Scientist: The target is a DUF2513 domain-containing protein from Brucella: MKLEIDLMRDLLLHIEESASDPISSLTDIVIPSWSKEQIDYHVLQAQEAGFLQAHIDTMPMPEDPMRIEVHYEVMRLTFAGHEFLSAIRQPKHWKVIKSGAKGLGLASLSAIGSFAQAYAKSQIEKHFGVQI

The starting binder is a nanobody, numbered sequentially along its chain: EVQLVESGGGLVQAGGSLRLFCAASGFTFSSYLMAWLRQAPGKRREWVALIFQSGSTSYADSVKDRFTISRDNAKNTVSLQMNSLKPEDTAIYFCARLVDLEVDLWGQGTQVTVSS

Folding the sequences together gives this model.
């Protein structure tokens, strides 16, 4: 299953918008244009990268043990998840971050996250003092 | 109401130390990138330090190794420890909240004056 960075952004935005209180959790997330299998994989990847807090169980499917069934309860974005989302939420920033990550050959969510942080620092430095 | 309130400013001699505090009301710091900025008389407002939601930090070159930004998400505060203060550090210091890499909320500011 391939990492789709547009799906990762859509997933994190969905979780942020849907998380209304500290005890609520999300199961069976649906995002148009993405399959359940793709979404489930990205939930796993996001937790592995430290972007969300969730309880996740995986097990072989009863009718096809070569496939895995994923069950999750996503509670919230972590601090790292909020940090990443802050850099990528606006389309103008996301466009630059996608293009830069592709140009640098970044293939892991952790590497893309580090790149997004560096971009965020540069943007804040660029805008400093202009807002008076 | 949503606001930021700075405190801890004052008069200090060169070489001294001071700790600034920023308290939020009406929102929780933990979801936001937070920063300290400063404005000296007759100069533009400049960034001093920023702290990401993850706790990662960045500093302006003029304050590196002298200033330390930190956050206490349990107390909903951000602080700035300022050591080895110089007269050129004299300014009004502002706490700021950033949304999507832009400042969307400023505090009132706290005056720091460093005498020689």
């Amino acid at each position: 299953m391939k990492l789709e960075i547009d799906l990762m952004r859509d997933l994190l935005l969905h979780i942020e918008e849907s998380a209304s209180d500290p005890i609520s959790s999300l199961t069976d997330i649906v995002i148009p244009s993405w399959s359940k299998e793709q979404i489930d994989y990205h939930v796993l990847q996001a937790q592995e990268a430290g972007f969300l807090q969730a309880h996740i169980d995986t097990m072989p499917m009863p009718e096809d043990p070569m496939r895995i069934e994923v069950h999750y309860e996503v509670m919230r974005l972590t601090f790292a998840g909020h940090e990443f989302l802050s850099a990528i939420r606006q389309p103008k920033h996301w466009k630059v971050i996608k293009s830069g990550a592709k140009g640098l050959g970044l293939a892991s969510l952790s590497a893309i996250g580090s790149f997004a942080q560096a971009y965020a620092k540069s943007q804040i430095e660029k805008h400093f003092g202009v807002q008076i | 109401e949503v606001q930021l309130v700075e405190s801890g400013g004052g008069l200090v001699q060169a070489g001294g130390s001071l700790r600034l505090f920023c308290a939020a009301s009406g929102f929780t710091f933990s979801s936001y990138l937070m920063a300290w900025l400063r404005q000296a008389p007759g100069k533009r407002r400049e960034w001093v330090a920023l702290i990401f939601q993850s706790g990662s930090t960045s500093y302006a070159d003029s304050v590196k190794d002298r200033f330390t930004i930190s956050r206490d998400n349990a107390k909903n505060t951000v602080s700035l420890q300022m050591n080895s203060l110089k007269p050129e550090d004299t300014a009004i210091y502002f706490c700021a909240r950033l949304v999507d890499l832009e400042v969307d909320l400023w505090g009132q500011g706290t005056q720091v004056t460093v005498s020689s």

Colleague: All the structures and binding outcomes here are computed predictions, not measurements.

Scientist: Is the interaction with the target likely to be reinforced by Phe29Val, in the binder's CDR1 loop?

Colleague: No, likely undermined. Phe29 has no steady contact with the target, yet the variant cannot be placed on it reliably. The contacts don't explain this, and the starting design remains the running best.

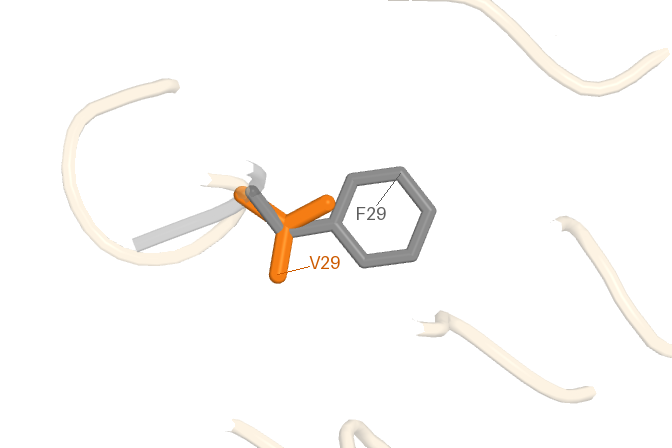
Phe29Val, with the old side chain gray and the new one orange; target residues, blue in close-ups, are too distant to be drawn here. In every panel, a dashed line is a polar contact in that particular model; the discussion ignores those that don't recur across predictions.

Scientist: What happens to binding when the binder carries Ser31Pro+Ser58Asp+Val103Ile, one mutation in each CDR?

Colleague: Binding probably deteriorates, and no dependable complex emerges. Of the original residues, only Ser58 has a steady partner, the target's Lys121. Aspartate might suit that lysine but repel the target's nearby Glu125, and proline restricts the backbone. No single mutation can be blamed.

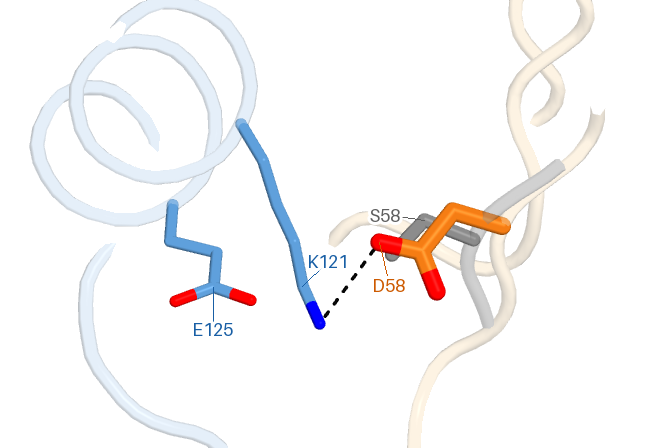
Ser58Asp, with the target's Lys121 and Glu125.

Scientist: Does Ser56Phe, in CDR2, strengthen binding?

Colleague: No, predicted binding gets weaker. Ser56 hydrogen-bonds to the target's Gln117. Phenylalanine has no hydroxyl and needs much more room, either of which may explain why the variant's position on the target is uncertain.

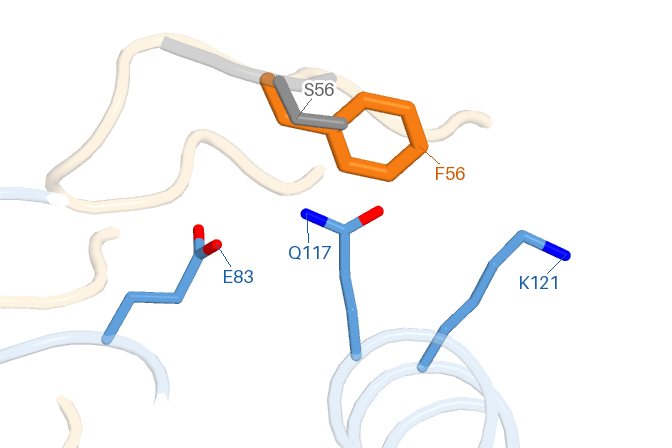
Ser56Phe, with the target's Glu83, Gln117 and Lys121.

Scientist: Is Phe52Asp, also in CDR2, likely to reinforce the interaction?

Colleague: No, it likely undermines it severely. Phe52 lies against the target's Glu83, Gln117, Ala120 and Lys121, all in helices. Aspartate removes that broad surface and brings a negative charge near Glu83, plausibly why no reliable binding arrangement remains.

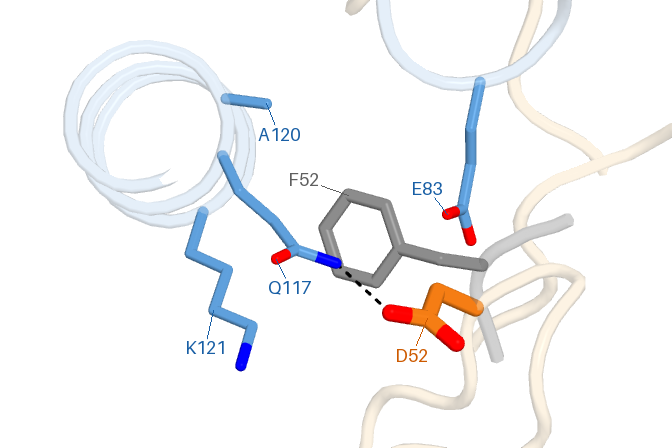
Phe52Asp, with the target's Glu83, Gln117, Ala120 and Lys121.

Scientist: What happens to binding with Phe52Ile?

Colleague: It probably deteriorates sharply, with no clear placement on the target. Isoleucine is nonpolar, but shorter and branched. Hydrophobicity alone seems unable to replace a flat ring against those helical residues.

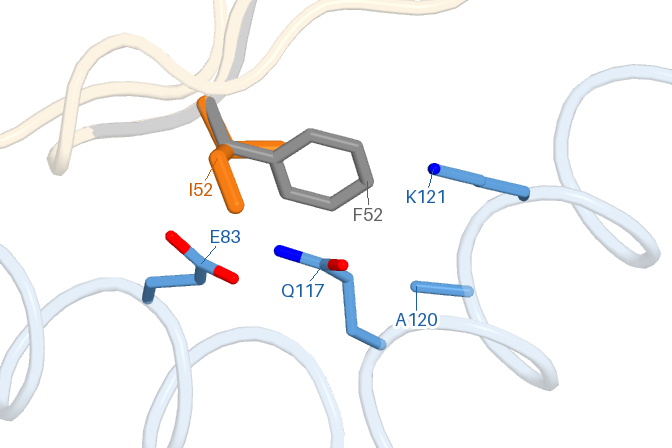
Phe52Ile laid onto the earlier design's pose, with the target's Glu83, Gln117, Ala120 and Lys121.

Scientist: Does Leu101Thr, in CDR3, strengthen binding?

Colleague: No, binding is predicted to get much weaker. Leu101 nestles among the target's Ala87, His93, Tyr119, Ala120 and Gln123. The smaller, more polar threonine presumably fills that space poorly, and the variant yields no trustworthy complex.

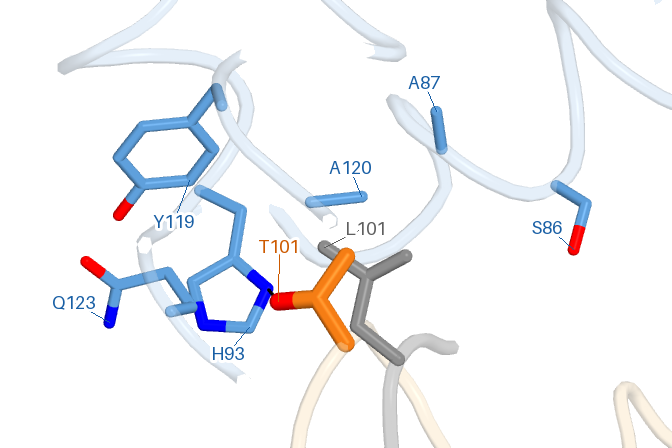
Leu101Thr, with the target's Ser86, Ala87, His93, Tyr119, Ala120 and Gln123.

Scientist: Is the interaction likely to be reinforced by Ser30Arg, in CDR1?

Colleague: No, likely undermined by a wide margin. Ser30 rests against the target's Phe79, whereas with arginine the binder has no settled position. A long, charged side chain may be hard to accommodate beside that ring.

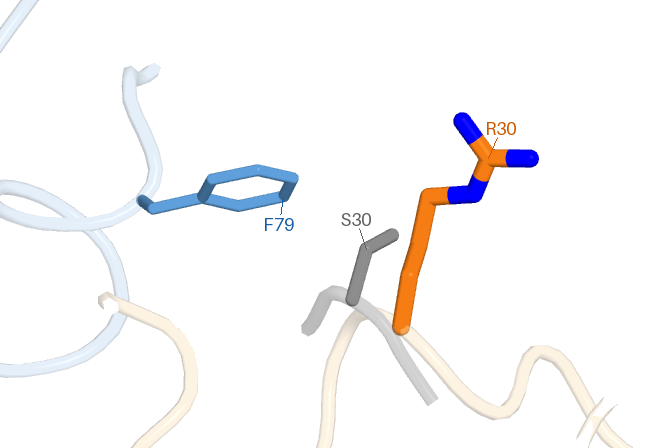
Ser30Arg, with the target's Phe79.

Scientist: What happens when the binder carries Ser56Ala+Asp100Tyr+Val103Trp, across CDR2 and CDR3?

Colleague: Binding probably deteriorates greatly. Alanine cannot keep Ser56's hydrogen bond to the target's Gln117. Asp100 touches the target's Gln90 and forms a salt bridge with its Arg89, which neutral tyrosine cannot reproduce. Tryptophan adds bulk where Val103 has no steady contact. The new contacts are uncertain, and the three effects can't be separated.

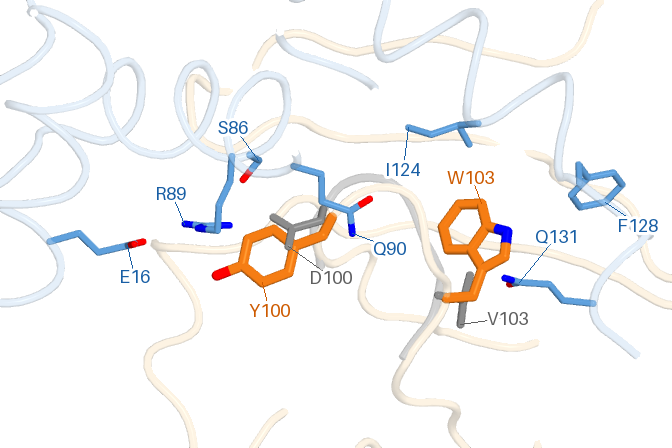
Asp100Tyr+Val103Trp laid onto the earlier design's pose, with target residues including Arg89, Gln90, Ile124 and Phe128.

Scientist: Does Thr57Gln, in CDR2, strengthen binding?

Colleague: No, predicted binding stays about the same. Threonine and glutamine both only graze the target's Lys121, so there seems little to gain or lose. The starting design is still the running best.

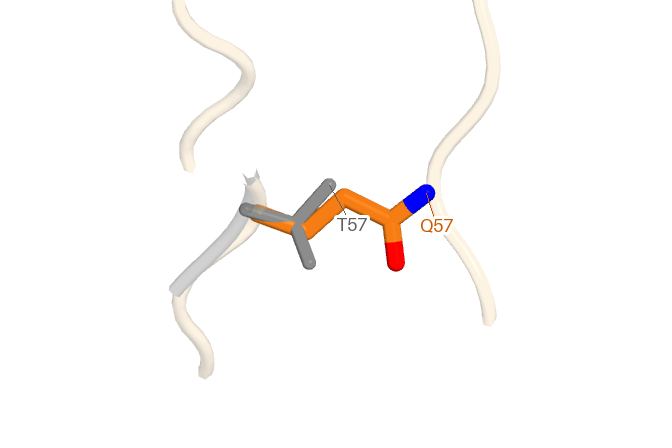
Thr57Gln, with no target residue close enough to be drawn.

Scientist: Is the interaction likely to be reinforced by Phe52Asn?

Colleague: No, likely much undermined, leaving the complex poorly defined. Asparagine resembles aspartate without the charge, so repulsion from the target's Glu83 cannot be the whole story at this position. Losing the ring's contacts is a more plausible common cause.

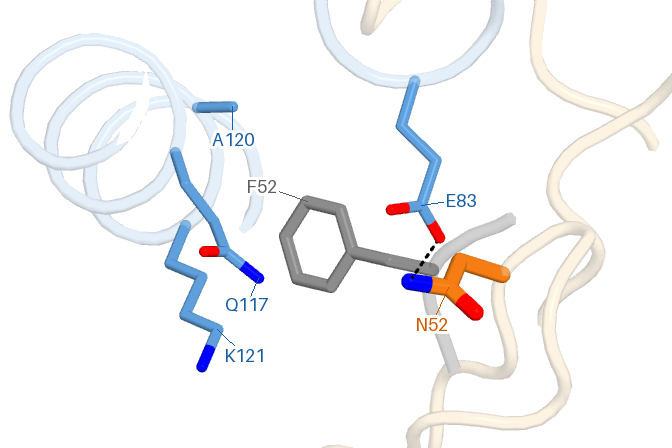
Phe52Asn, with the target's Glu83, Gln117, Ala120 and Lys121.

Scientist: What happens to binding with Phe52Tyr?

Colleague: It probably deteriorates steeply. Tyrosine keeps the ring and adds only a hydroxyl, yet this variant also lacks a reliable placement. Taken together, the substitutions suggest that the site by the target's Gln117 and Ala120 suits phenylalanine's particular shape, with little tolerance for a polar tip.

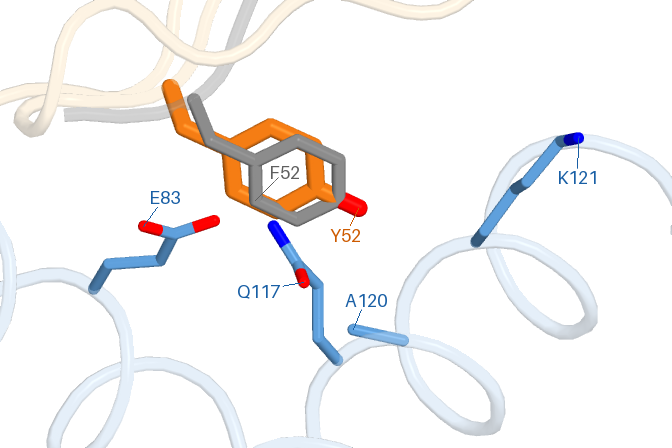
Phe52Tyr, with the target's Glu83, Gln117, Ala120 and Lys121.

Scientist: Does Ser30Gly strengthen binding?

Colleague: Yes, it is predicted to, and this variant becomes the running best. Glycine only brushes the target's Phe79, where serine leans on it, so added contact doesn't explain the gain. Less bulk or a freer backbone may help CDR1 settle, which would also fit arginine's poor showing.

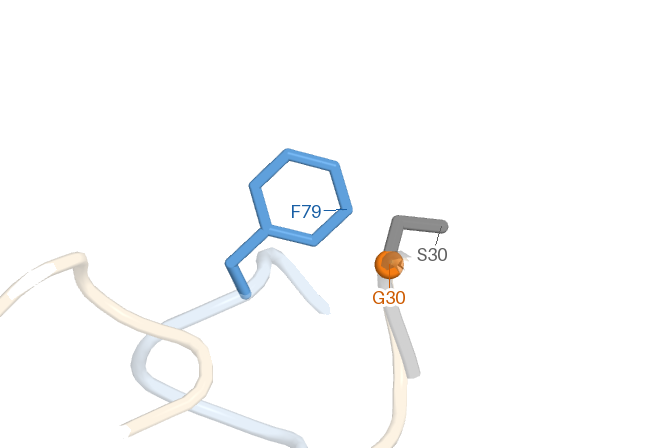
Ser30Gly, with the target's Phe79.

Scientist: With Gly30 kept, is the interaction likely to be reinforced by Leu98Phe, in CDR3?

Colleague: Yes, likely reinforced. Leucine contacts the target's Ile124, while phenylalanine keeps that contact and reaches the target's Phe128 too. The binder's framework residue Trp47 also gains a backbone-to-backbone hydrogen bond with Phe128. The larger ring appears to cover this hydrophobic patch more fully, and it joins Gly30 in the running best.

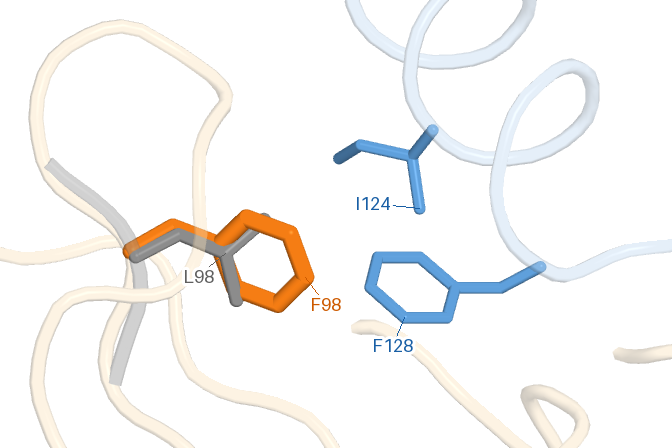
Leu98Phe, with the target's Ile124 and Phe128.

Scientist: What happens when the binder carries Leu33Ile+Ser56Gln+Ser58Ala, across CDR1 and CDR2?

Colleague: Binding probably deteriorates a great deal, with no convincing fit to the target. In the running best, Leu33 touches the target's Ile124, while Ser56 and Ser58 hydrogen-bond to its Gln117 and Lys121, respectively. Isoleucine moves a branch, glutamine lengthens a side chain and alanine removes a hydroxyl. Any of these could contribute.

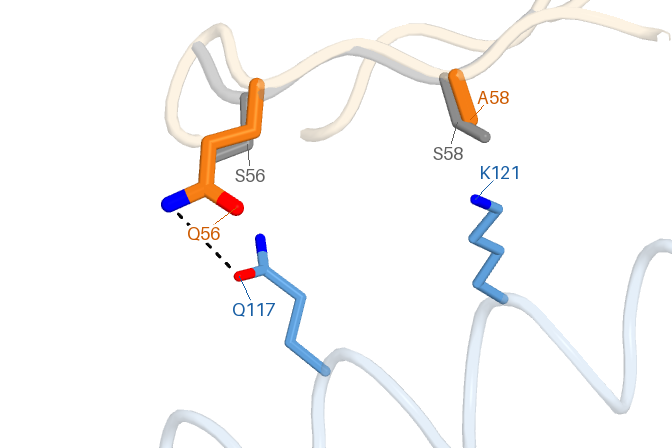
Ser56Gln+Ser58Ala, with the target's Gln117 and Lys121.

Scientist: Does Ser31Thr+Ser54Ala+Asp100Leu, spanning all three CDRs, strengthen binding?

Colleague: No, binding is expected to get far weaker. In the running best, Ser31 touches the target's His82. Ser54 meets the target's Ala80 and hydrogen-bonds to its Glu83 through both backbone and side chain. Asp100 forms a salt bridge with the target's Arg89 and a hydrogen bond with its Gln90. The variant's contacts are unresolved, but losing Ser54's hydroxyl and Asp100's charge could be costly, though neither loss is isolated.

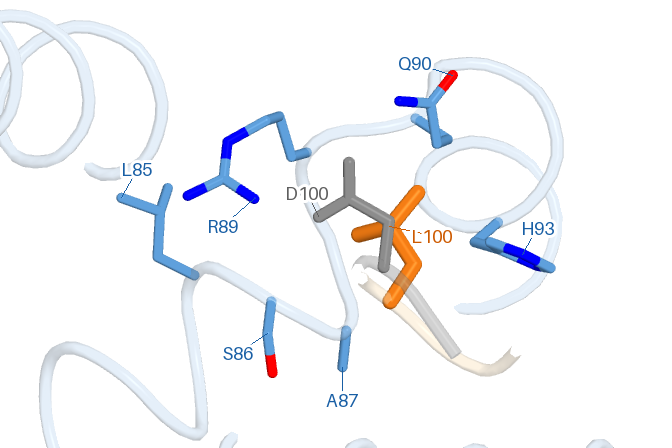
Asp100Leu laid onto the earlier design's pose, with target residues including Ser86, Arg89, Gln90 and His93.

Scientist: Is the interaction likely to be reinforced by Phe29Val+Ser31Thr+Val99Glu, across CDR1 and CDR3?

Colleague: Yes, likely reinforced, and all three enter the running best. Thr31 keeps serine's contact with the target's His82 and adds its Phe79. Glu99 forms a salt bridge with the target's Arg89, where valine has no steady partner. Binder position 29 still makes no steady contact, and the binder's Phe52 loses touch with the target's Ala120. The new contacts plausibly outweigh that loss, but no mutation earns individual credit, and Phe29Val alone is unfavorable in the starting design.

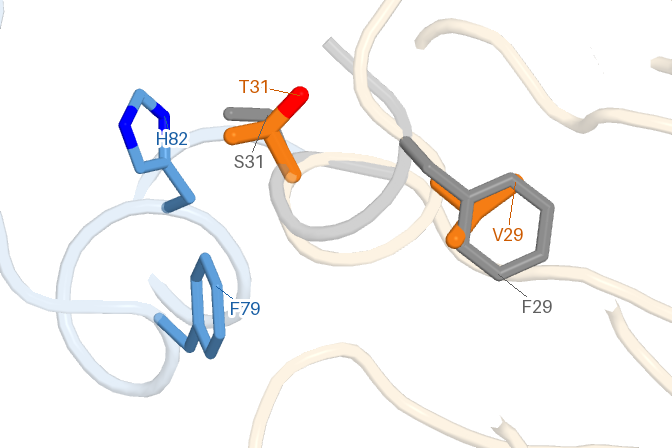
Phe29Val+Ser31Thr, with the target's Phe79 and His82.

Scientist: Which design is best overall?

Colleague: The one carrying Phe29Val+Ser30Gly+Ser31Thr+Leu98Phe+Val99Glu. Its interface is confidently modelled, and its predicted binding is far better than the starting design's.

Its sequence is: EVQLVESGGGLVQAGGSLRLFCAASGFTVGTYLMAWLRQAPGKRREWVALIFQSGSTSYADSVKDRFTISRDNAKNTVSLQMNSLKPEDTAIYFCARFEDLEVDLWGQGTQVTVSS

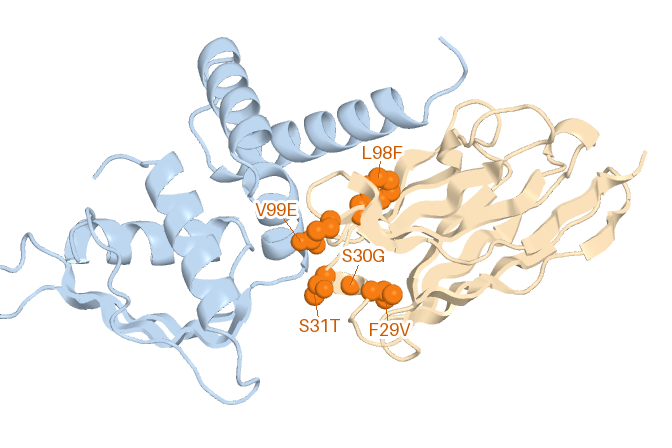
The whole final complex, with the target pale blue, the binder pale orange and the side chains that differ from the start as orange spheres.

Scientist: What does this target want from a binder?

Colleague: The predictions favor well-fitted nonpolar anchors, above all the binder's Phe52 and Leu101. They also favor covering the target's Ile124 and Phe128. The binder's Phe98 reaches both, with its Leu33 and Leu50 meeting the isoleucine, and its Leu37, Trp47, Val103 and Trp106 meeting the phenylalanine.

Around these, the favored design has acidic CDR3 side chains, with Glu99 and Asp100 facing the target's Arg89 and Glu102 facing its Lys92. In CDR2, Gln53, Ser54 and Ser58 hydrogen-bond to the target's Ser86, Glu83 and Lys121, respectively. Support for these polar pairings comes from modelled contacts and, for some, combined mutations, so their individual worth is less certain. Near the target's Phe79 and His82, the predictions favor glycine at binder position 30 and, more tentatively, threonine at 31.

They argue against replacing the binder's Phe52, even with tyrosine, swapping Leu101 for a small polar residue, or putting arginine at 30. They also favor keeping Ser56: although it is not among the final contacts, every variant that changes it is predicted to bind less well.